Student: The target is a DUF4248 domain-containing protein from Prevotellaceae, possibly just one domain of it. Its site combines helices with loops, including the C-terminal tail, and the binder is an antibody Fv.

Target sequence: MENVNRMYSKTELGLLYFPDATDKDTARRHIMVWIKRCKPLWRELEGMGYDANTKYLPPKMVNAIFEYLGEPGC

Starting Fv: VH: EVQLVQSGAEVKKPGSSVKVSCKASGGTFSTYGYSWVRQAPGQGLEWMGVILPLFDLANYAQKFQGRVTITADESTSTAYMELSSLRSEDTAVYYCARSIGPPYIAFSLAYWGQGTLVTVSS VL: NFMLTQPHSVSESPGKTVTISCTRSSGSIENYGVQWYQQRPGSAPTTVIYDNNKRLSGVPDRFSGSIDSSSNSASLTISGLKTEDEADYYCQSGDWFLLIAVFGGGTKLTVL

Structure prediction before any mutation:
């Protein structure tokens, strides 16, 4: 698939994966639940510097999410 | 080449359980979704549930909640469906199906097993 | 939970075009992928269309899929009908937020 070349917020990713979520905070929380459930992905993100204060995900983190979960809208 | 090979036909008595296997070949077993779909004689396709092995997560159609268990064994690349408290209405062909890709498209089923006839009679 | 409604049967002559509809009861159809499966008598289902309009490898281009957001429905269109197309056709969609999938009731296509 094509490589990501921009940052995404966690909320933006949540809305891409869960467009029928009742609100944007629900969408964001739900995508984070899925990410943390996938232990190999979670370890990769932590190794790339993800922590609780991360609001925007750099392209490398977004590419990892798309690889493990699948690219939304594709 | 992707193939899904299911276990053989079974005849069961009411009240018993059945466990059907689905051995997948080709590709990396754990990264796909595996759905179980059944078809009673003369009837349509009925989705029963899915397992996402990489997430160790299964979910089931409400109709089967409490009677169905779907599991996976990564070491043998095999998915399983167990249905308990069998009734005559559970007589059907049971299919496993693998998604075309990762969890976001887990319900885009691309590859199907040959089916397993389970007959429930007294 | 949602339902997918299909006509029970359709029929058409060889060489003509048929369209099979699939209407979603709740949630916007455009937010979920719709799949189409063909099942010939005595055989396992095979995948024709996935993700609304993508043909699985080996499926002839006379099979096409589409969605219509205004009617909240999907369609399978088969042009240049052949007698070998006589089969049952099922639409299906999943909700990966809830981790569930639903099949339509199926449509028997007769080619006369």
């Amino acid at each position: 698939m094509e490589n990501v070349n921009r940052m995404y917020s966690k909320t933006e990713l949540g809305l891409l994966y869960f467009p029928d979520a009742t609100d944007k905070d629900t969408a964001r929380r739900h995508i984070m639940v899925w990410i943390k459930r996938c232990k190999p992905l979670w370890r990769e993100l932590e190794g790339m510097g993800y922590d609780a204060n991360t609001k925007y995900l750099p392209p490398k983190m977004v590419n990892a999410i798309f690889e493990y979960l699948g690219e939304p809208g594709c | 080449e992707v193939q899904l090979v299911q276990s053989g036909a079974e005849v069961k008595k009411p009240g018993s359980s059945v466990k059907v296997s689905c051995k997948a070949s080709g590709g990396t077993f754990s990264t796909y979704g595996y759905s179980w779909v059944r078809q009673a004689p003369g009837q349509g396709l009925e989705w029963m549930g899915v397992i996402l092995p990489l997430f160790d997560l299964a979910n089931y159609a409400q109709k089967f909640q409490g009677r169905v268990t779907i599991t996976a064994d990564e070491s043998t690349s095999t998915a399983y469906m167990e249905l308990s408290s069998l009734r005559s209405e559970d007589t059907a062909v049971y299919y496993c199906a693998r998604s075309i890709g990762p969890p976001y498209i887990a319900f885009s089923l691309a590859y199907w097993g040959q089916g397993t006839l389970v007959t429930v009679s007294s | 939970n949602f339902m997918l409604t299909q006509p029970h049967s359709v029929s058409e002559s060889p060489g003509k075009t048929v369209t099979i509809s699939c209407t979603r009861s709740s949630g916007s159809i455009e937010n979920y992928g719709v799949q189409w499966y063909q099942q010939r008598p005595g055989s396992a289902p095979t995948t024709v269309i996935y993700d609304n309009n993508k043909r699985l490898s080996g499926v002839p281009d006379r099979f096409s899929g589409s969605i219509d957001s205004s009617s909240n429905s999907a369609s399978l269109t088969i042009s240049g009908l052949k007698t070998e197309d006589e089969a049952d056709y099922y639409c299906q969609s999943g909700d990966w937020f809830l981790l569930i999938a639903v099949f339509g009731g199926g449509t028997k296509l007769t080619v006369l």

How should I read the comparisons?

Tutor: All structures and binding effects here are computed predictions, not experimental findings. H: and L: mark the binder's heavy and light chains, and unprefixed residues are the target's. Numbering is sequential along each chain. Each design is built on and compared with the current lead, initially the starting Fv.

Student: Where does H:P103F land relative to the current lead?

Tutor: Below it, in the prediction. H:Pro103, in CDR-H3, rests against Leu69. The phenylalanine has no reliable placement, so I can only infer that proline's compact, rigid ring suits this spot better.

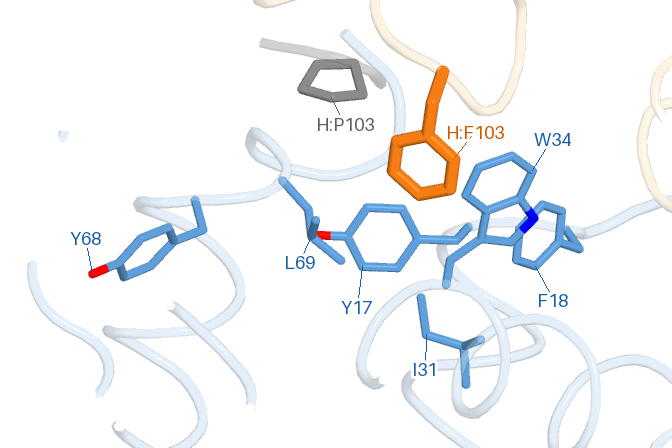
H:P103F near Trp34, Tyr68 and Leu69, with the old side chain gray, the new one orange and target residues blue. Each close-up shows one of several predicted models, with close polar atoms joined by dashes; the discussion ignores those that don't recur across predictions.

Student: Is L:W96V a stronger binder?

Tutor: No, it is predicted to be far weaker. L:Trp96, in CDR-L3, touches Tyr17, Phe18 and Trp34 and hydrogen-bonds to the Tyr17 backbone. The new pose is uncertain, but short, beta-branched valine may fit those aromatics poorly.

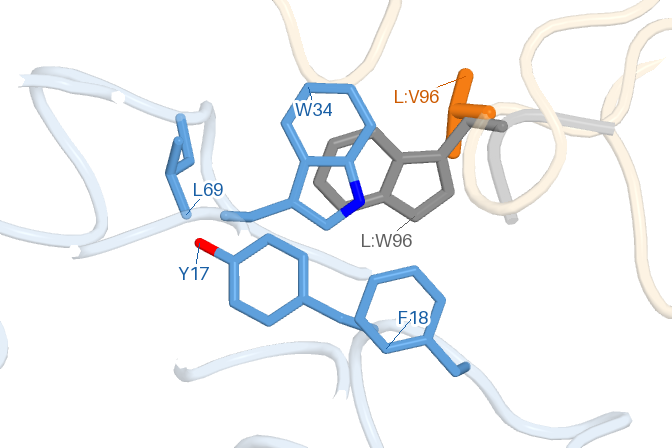
L:W96V laid onto the earlier pose, near Tyr17, Phe18 and Trp34.

Student: What happens to binding with H:P102H?

Tutor: Predicted binding gets much weaker. H:Pro102 lies against Leu69 and Gly70, while the histidine cannot be placed with confidence. Added bulk or a looser CDR-H3 could be responsible.

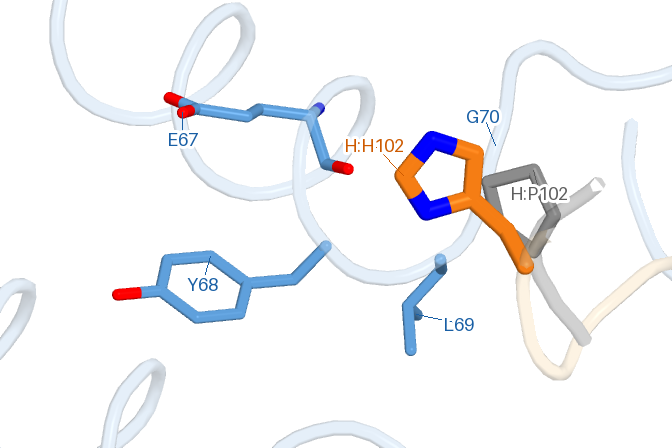
H:P102H beside Leu69 and Gly70.

Student: Would L:N31W make binding worse or better?

Tutor: Far worse, as modelled. L:Asn31, in CDR-L1, touches Pro19 and hydrogen-bonds to Asp20. No dependable pose emerges with tryptophan, which may be too large for this polar loop.

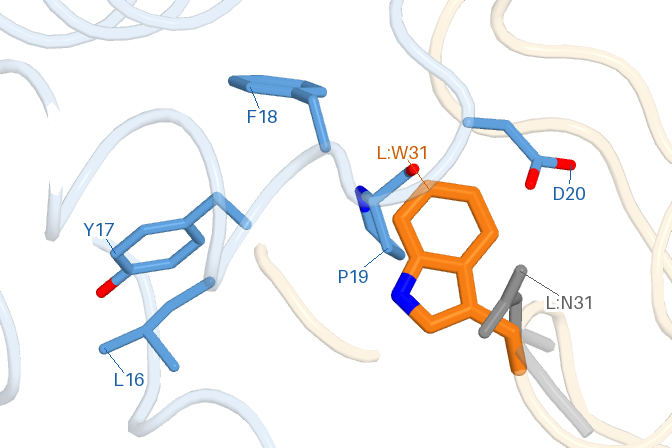
L:N31W laid onto the earlier pose, near Pro19 and Asp20.

Student: Does H:L54G/L:G27D show enhanced affinity?

Tutor: No, predicted affinity is greatly diminished. H:Leu54, in CDR-H2, contacts Cys38, Pro40 and Tyr68, whereas L:Gly27 has no lasting target contact. Lost leucine packing is a plausible cause, but the pose is unresolved and neither mutation is isolated.

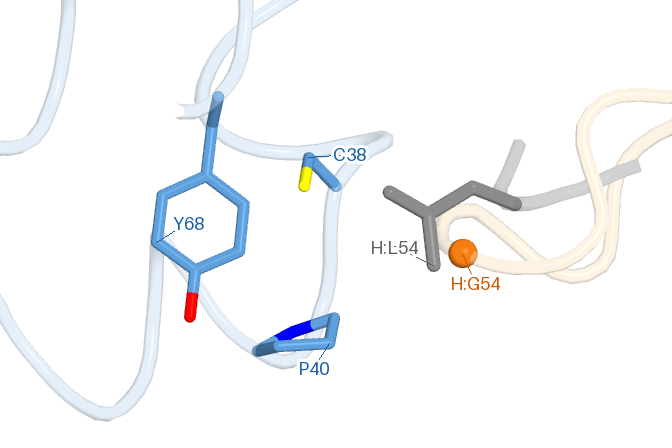
H:L54G near Cys38, Pro40 and Tyr68.

Student: Where does L:G27E/L:D51N land?

Tutor: On par in the prediction, so the current lead stays. Neither L:Gly27 nor L:Glu27 steadily engages the target, and L:Asp51 and L:Asn51 both only graze Cys74.

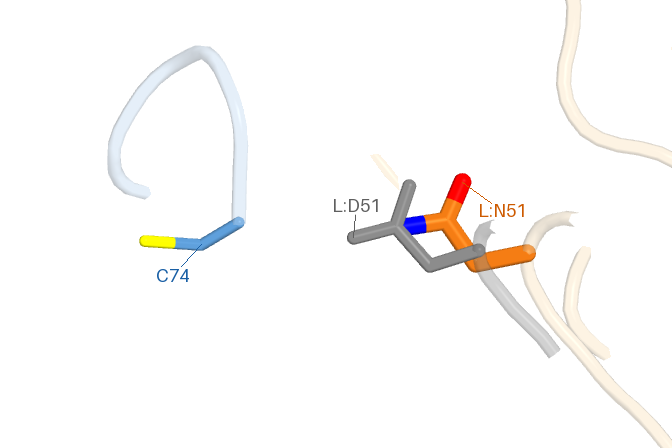
L:D51N beside Cys74.

Student: Is L:K54E a stronger binder?

Tutor: No, it is expected to be much weaker. L:Lys54, in CDR-L2, hydrogen-bonds to the backbone of Cys74. Glutamate cannot donate that bond and may be repelled by the acidic chain end, though its position is uncertain.

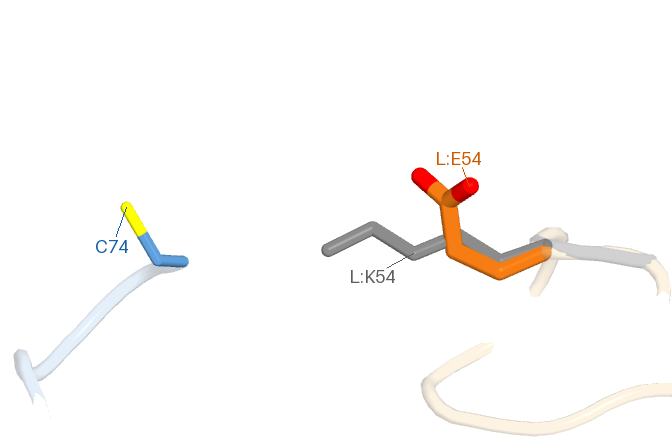
L:K54E laid onto the earlier pose, beside Cys74.

Student: What happens if we go with H:L52V/H:F55R?

Tutor: Computed binding weakens sharply. Both original residues touch Trp34, and H:Phe55 also meets Arg37, Cys38 and Leu69. Valine shortens one side chain and arginine could repel Arg37, but with paired mutations and no trustworthy pose, the cause stays open.

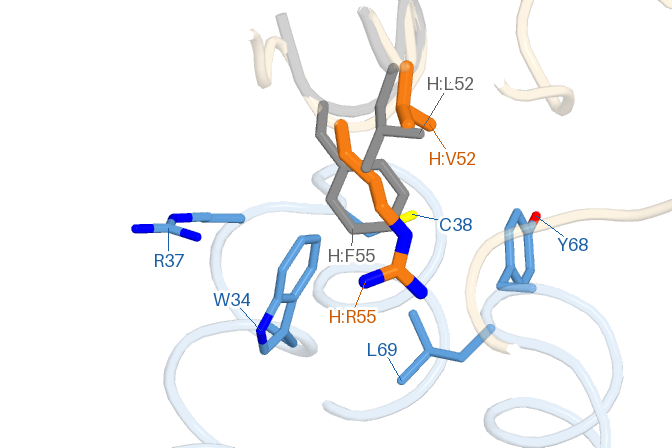
H:L52V/H:F55R laid onto the earlier pose, near Trp34, Arg37 and Cys38.

Student: Would H:Y104G make this binder worse or better?

Tutor: Much worse, by prediction. H:Tyr104 lies against Tyr17, Gly70, Glu71 and Pro72, and its backbone hydrogen-bonds to that of Leu69. The new arrangement is unclear, but glycine removes the ring and probably loosens the loop.

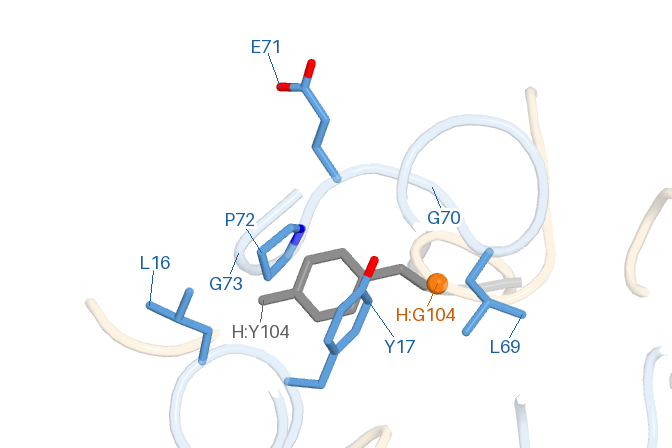
H:Y104G near Tyr17, Leu69, Gly70 and Pro72.

Student: Does L:W96D enhance affinity over the current lead?

Tutor: No, predicted affinity is comparable, and the mutation is not kept. The binder shifts: L:Asp96 gives up Tyr17 and Phe18, hydrogen-bonds to His30 and Trp34, and bonds to Arg37 through its backbone. H:Tyr104 gains Phe18 and Trp34 but loses its bond to Leu69. The new polar contacts may offset the losses, an option valine's side chain lacks.

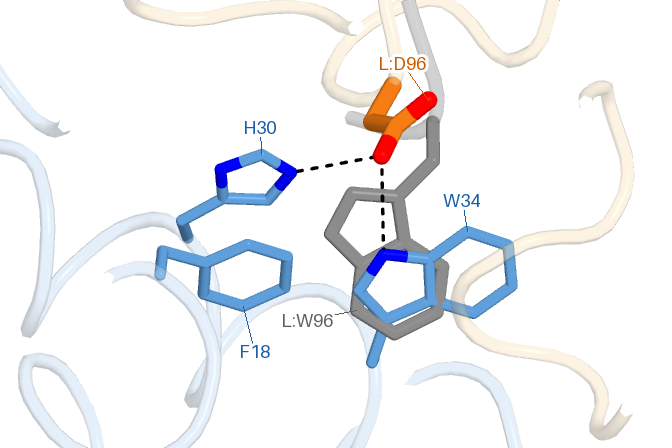
L:W96D near Phe18, His30 and Trp34, with the old binder laid onto the new pose.

Student: Where does H:I105Y land?

Tutor: Far above the current lead in predicted binding, and it takes over. H:Ile105 has no persistent contact, whereas H:Tyr105 lies along Gly70 and Glu71 and hydrogen-bonds to the backbones of Glu71, Gly73 and Cys74. Its longer, flat side chain seems to suit a glycine-rich tail with accessible backbone.

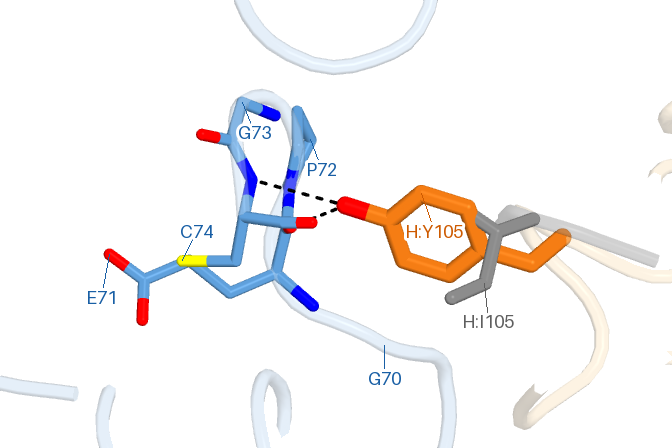
H:I105Y beside the stretch from Gly70 to Cys74.

Student: Is H:L54W a stronger binder?

Tutor: No, it is modelled as weaker. Tryptophan keeps leucine's contacts with Cys38 and Tyr68 and adds Pro40, so the contacts alone do not explain the drop.

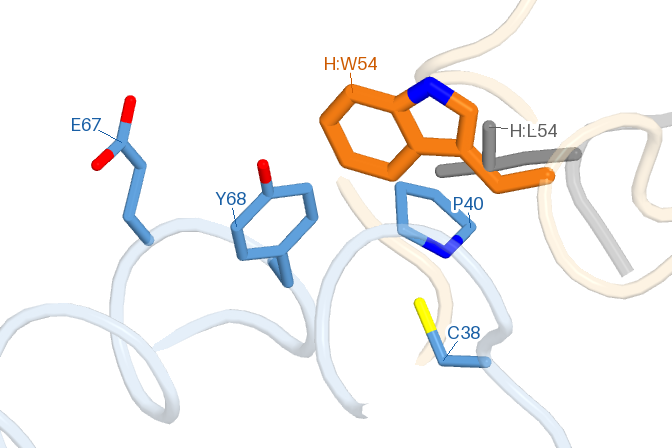
H:L54W near Cys38, Pro40 and Tyr68.

Student: What happens to binding with H:F55L/L:N31H?

Tutor: It is predicted to improve, and both mutations carry forward. H:Leu55 keeps Trp34, Arg37 and Cys38 but loses Leu69, and its backbone and that of H:Asp56 now hydrogen-bond to Arg37. L:His31 touches Pro19, where L:Asn31 in the preceding lead touches Asp20. Meanwhile, H:Leu52 and H:Leu57 let go of Trp34. This design alone cannot assign credit to either mutation.

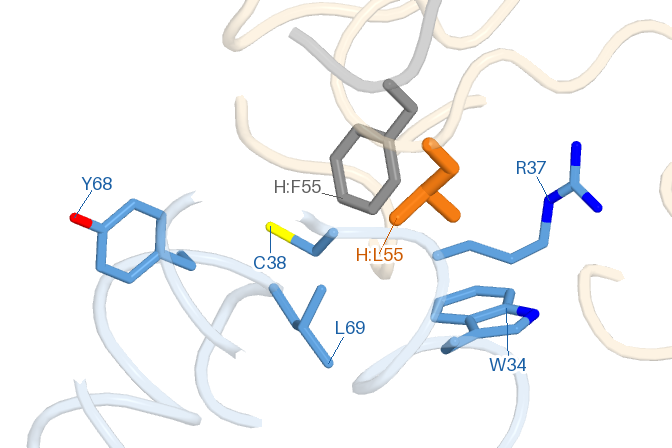
H:F55L near Trp34, Arg37, Cys38 and Leu69.

Student: Hypothetically, would L:W96L make it worse or better?

Tutor: Better, as computed, and this becomes the current lead. Leucine loses the hydrogen bond to Tyr17 but still meets Phe18 and Trp34, and L:His31 gains contact with Asp20. Leucine may fit more easily than tryptophan while offering reach that valine lacks, although the valine design has a different background.

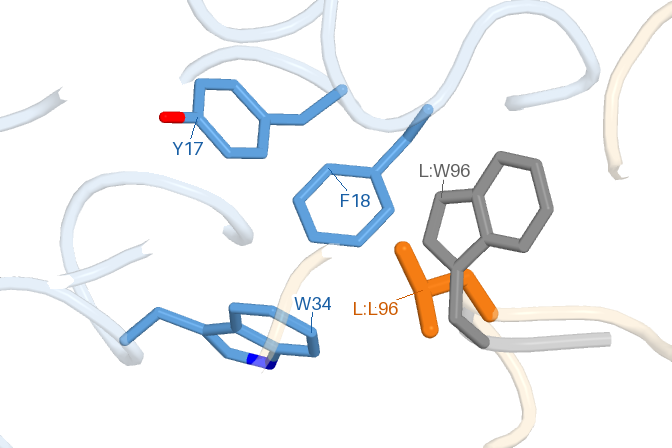
L:W96L among Tyr17, Phe18 and Trp34.

Student: Does the reversal H:L55F show enhanced affinity?

Tutor: No, expected affinity is comparable, so H:Leu55 stays. Phenylalanine regains Leu69 and retains the other contacts, including the backbone bond to Arg37. Either residue seems adequate, hinting that L:N31H matters more in the earlier pair.

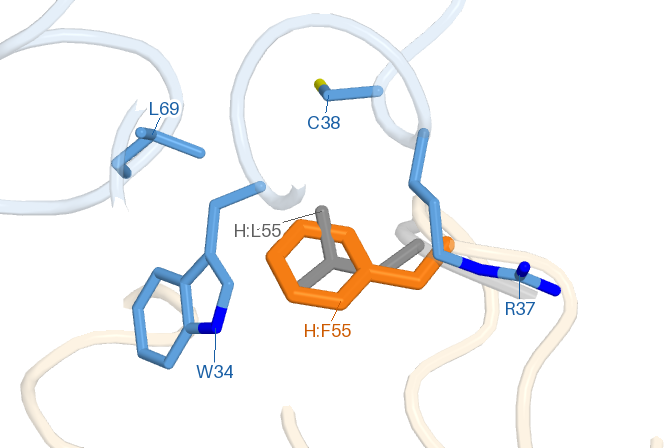
H:L55F near Trp34, Arg37 and Leu69.

Student: Where does L:Y32E land relative to the current lead?

Tutor: Level with it in the prediction, and it is not adopted. L:Tyr32 leans on Pro19 and Asp20, while glutamate puts a negative charge near Asp20. That looks unfavorable, and the contacts do not explain why it is tolerated.

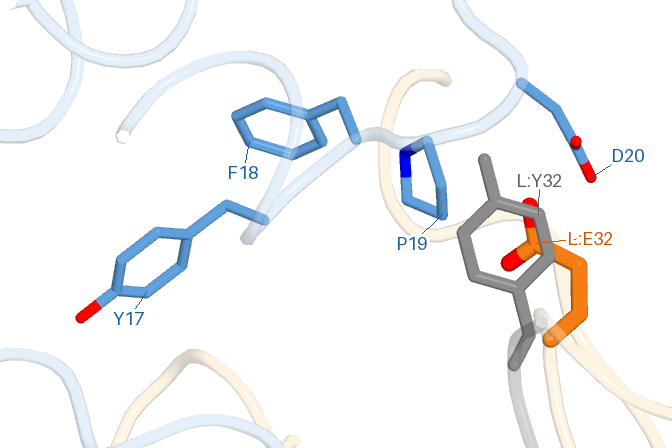
L:Y32E beside Pro19 and Asp20.

Student: Is L:Y32L a stronger binder?

Tutor: No, it is predicted to bind about as well, and tyrosine stays. Leucine loses Pro19 and Asp20 without finding another steady partner, suggesting that this packing contributes little.

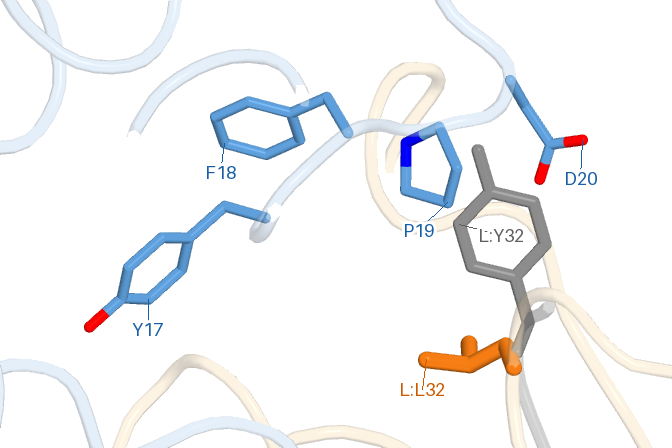
L:Y32L beside Pro19 and Asp20.

Student: What happens if we go with H:Y105F?

Tutor: Modelled binding is roughly unchanged, so the current lead stands. Phenylalanine touches Gly70 and Cys74 but lacks tyrosine's hydrogen bonds to the Glu71 and Cys74 backbones. The ring, more than the hydroxyl, probably accounts for the advantage over isoleucine.

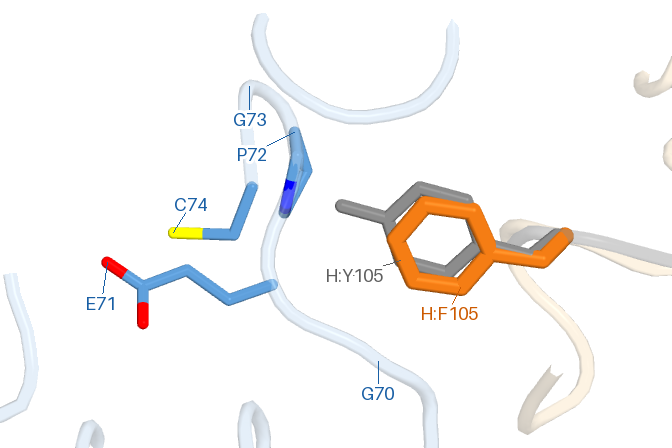
H:Y105F beside the stretch from Gly70 to Cys74.

Student: Which design ranks highest overall?

Tutor: The one carrying H:F55L/H:I105Y/L:N31H/L:W96L. It is predicted to bind far better than the starting Fv, with a confidently modelled interface.

Its sequence: VH: EVQLVQSGAEVKKPGSSVKVSCKASGGTFSTYGYSWVRQAPGQGLEWMGVILPLLDLANYAQKFQGRVTITADESTSTAYMELSSLRSEDTAVYYCARSIGPPYYAFSLAYWGQGTLVTVSS VL: NFMLTQPHSVSESPGKTVTISCTRSSGSIEHYGVQWYQQRPGSAPTTVIYDNNKRLSGVPDRFSGSIDSSSNSASLTISGLKTEDEADYYCQSGDLFLLIAVFGGGTKLTVL

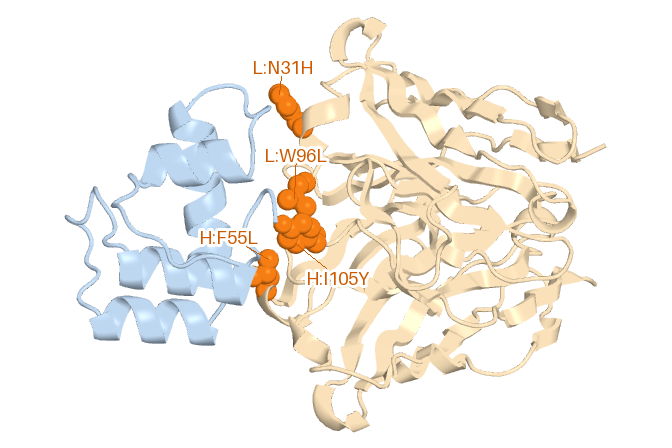
The whole final complex, with the target pale blue, the binder pale orange and side chains that differ from the start as orange spheres.

Student: So what does this target want from a binder?

Tutor: The predictions favor a CDR-H3 that follows the tail from Leu69 onward, with compact H:Pro102 and H:Pro103, the ring of H:Tyr104, and tyrosine or phenylalanine at H:105. L:Lys54 adds a positively charged hydrogen-bond donor at Cys74.

Around Trp34, Arg37, Cys38 and Tyr68, they favor hydrophobic side chains: leucine at H:54 and leucine or phenylalanine at H:55. Leucine does best at L:96, against Phe18 and Trp34, with L:Phe97 covering Phe18 and His30. Near Pro19 and Asp20, a modest polar residue such as histidine suits L:31, while L:32 is tolerant.

They argue against bulky replacements for the CDR-H3 prolines, glycine at H:104, tryptophan at H:54 or L:31, valine at L:96 and a negative charge at L:54.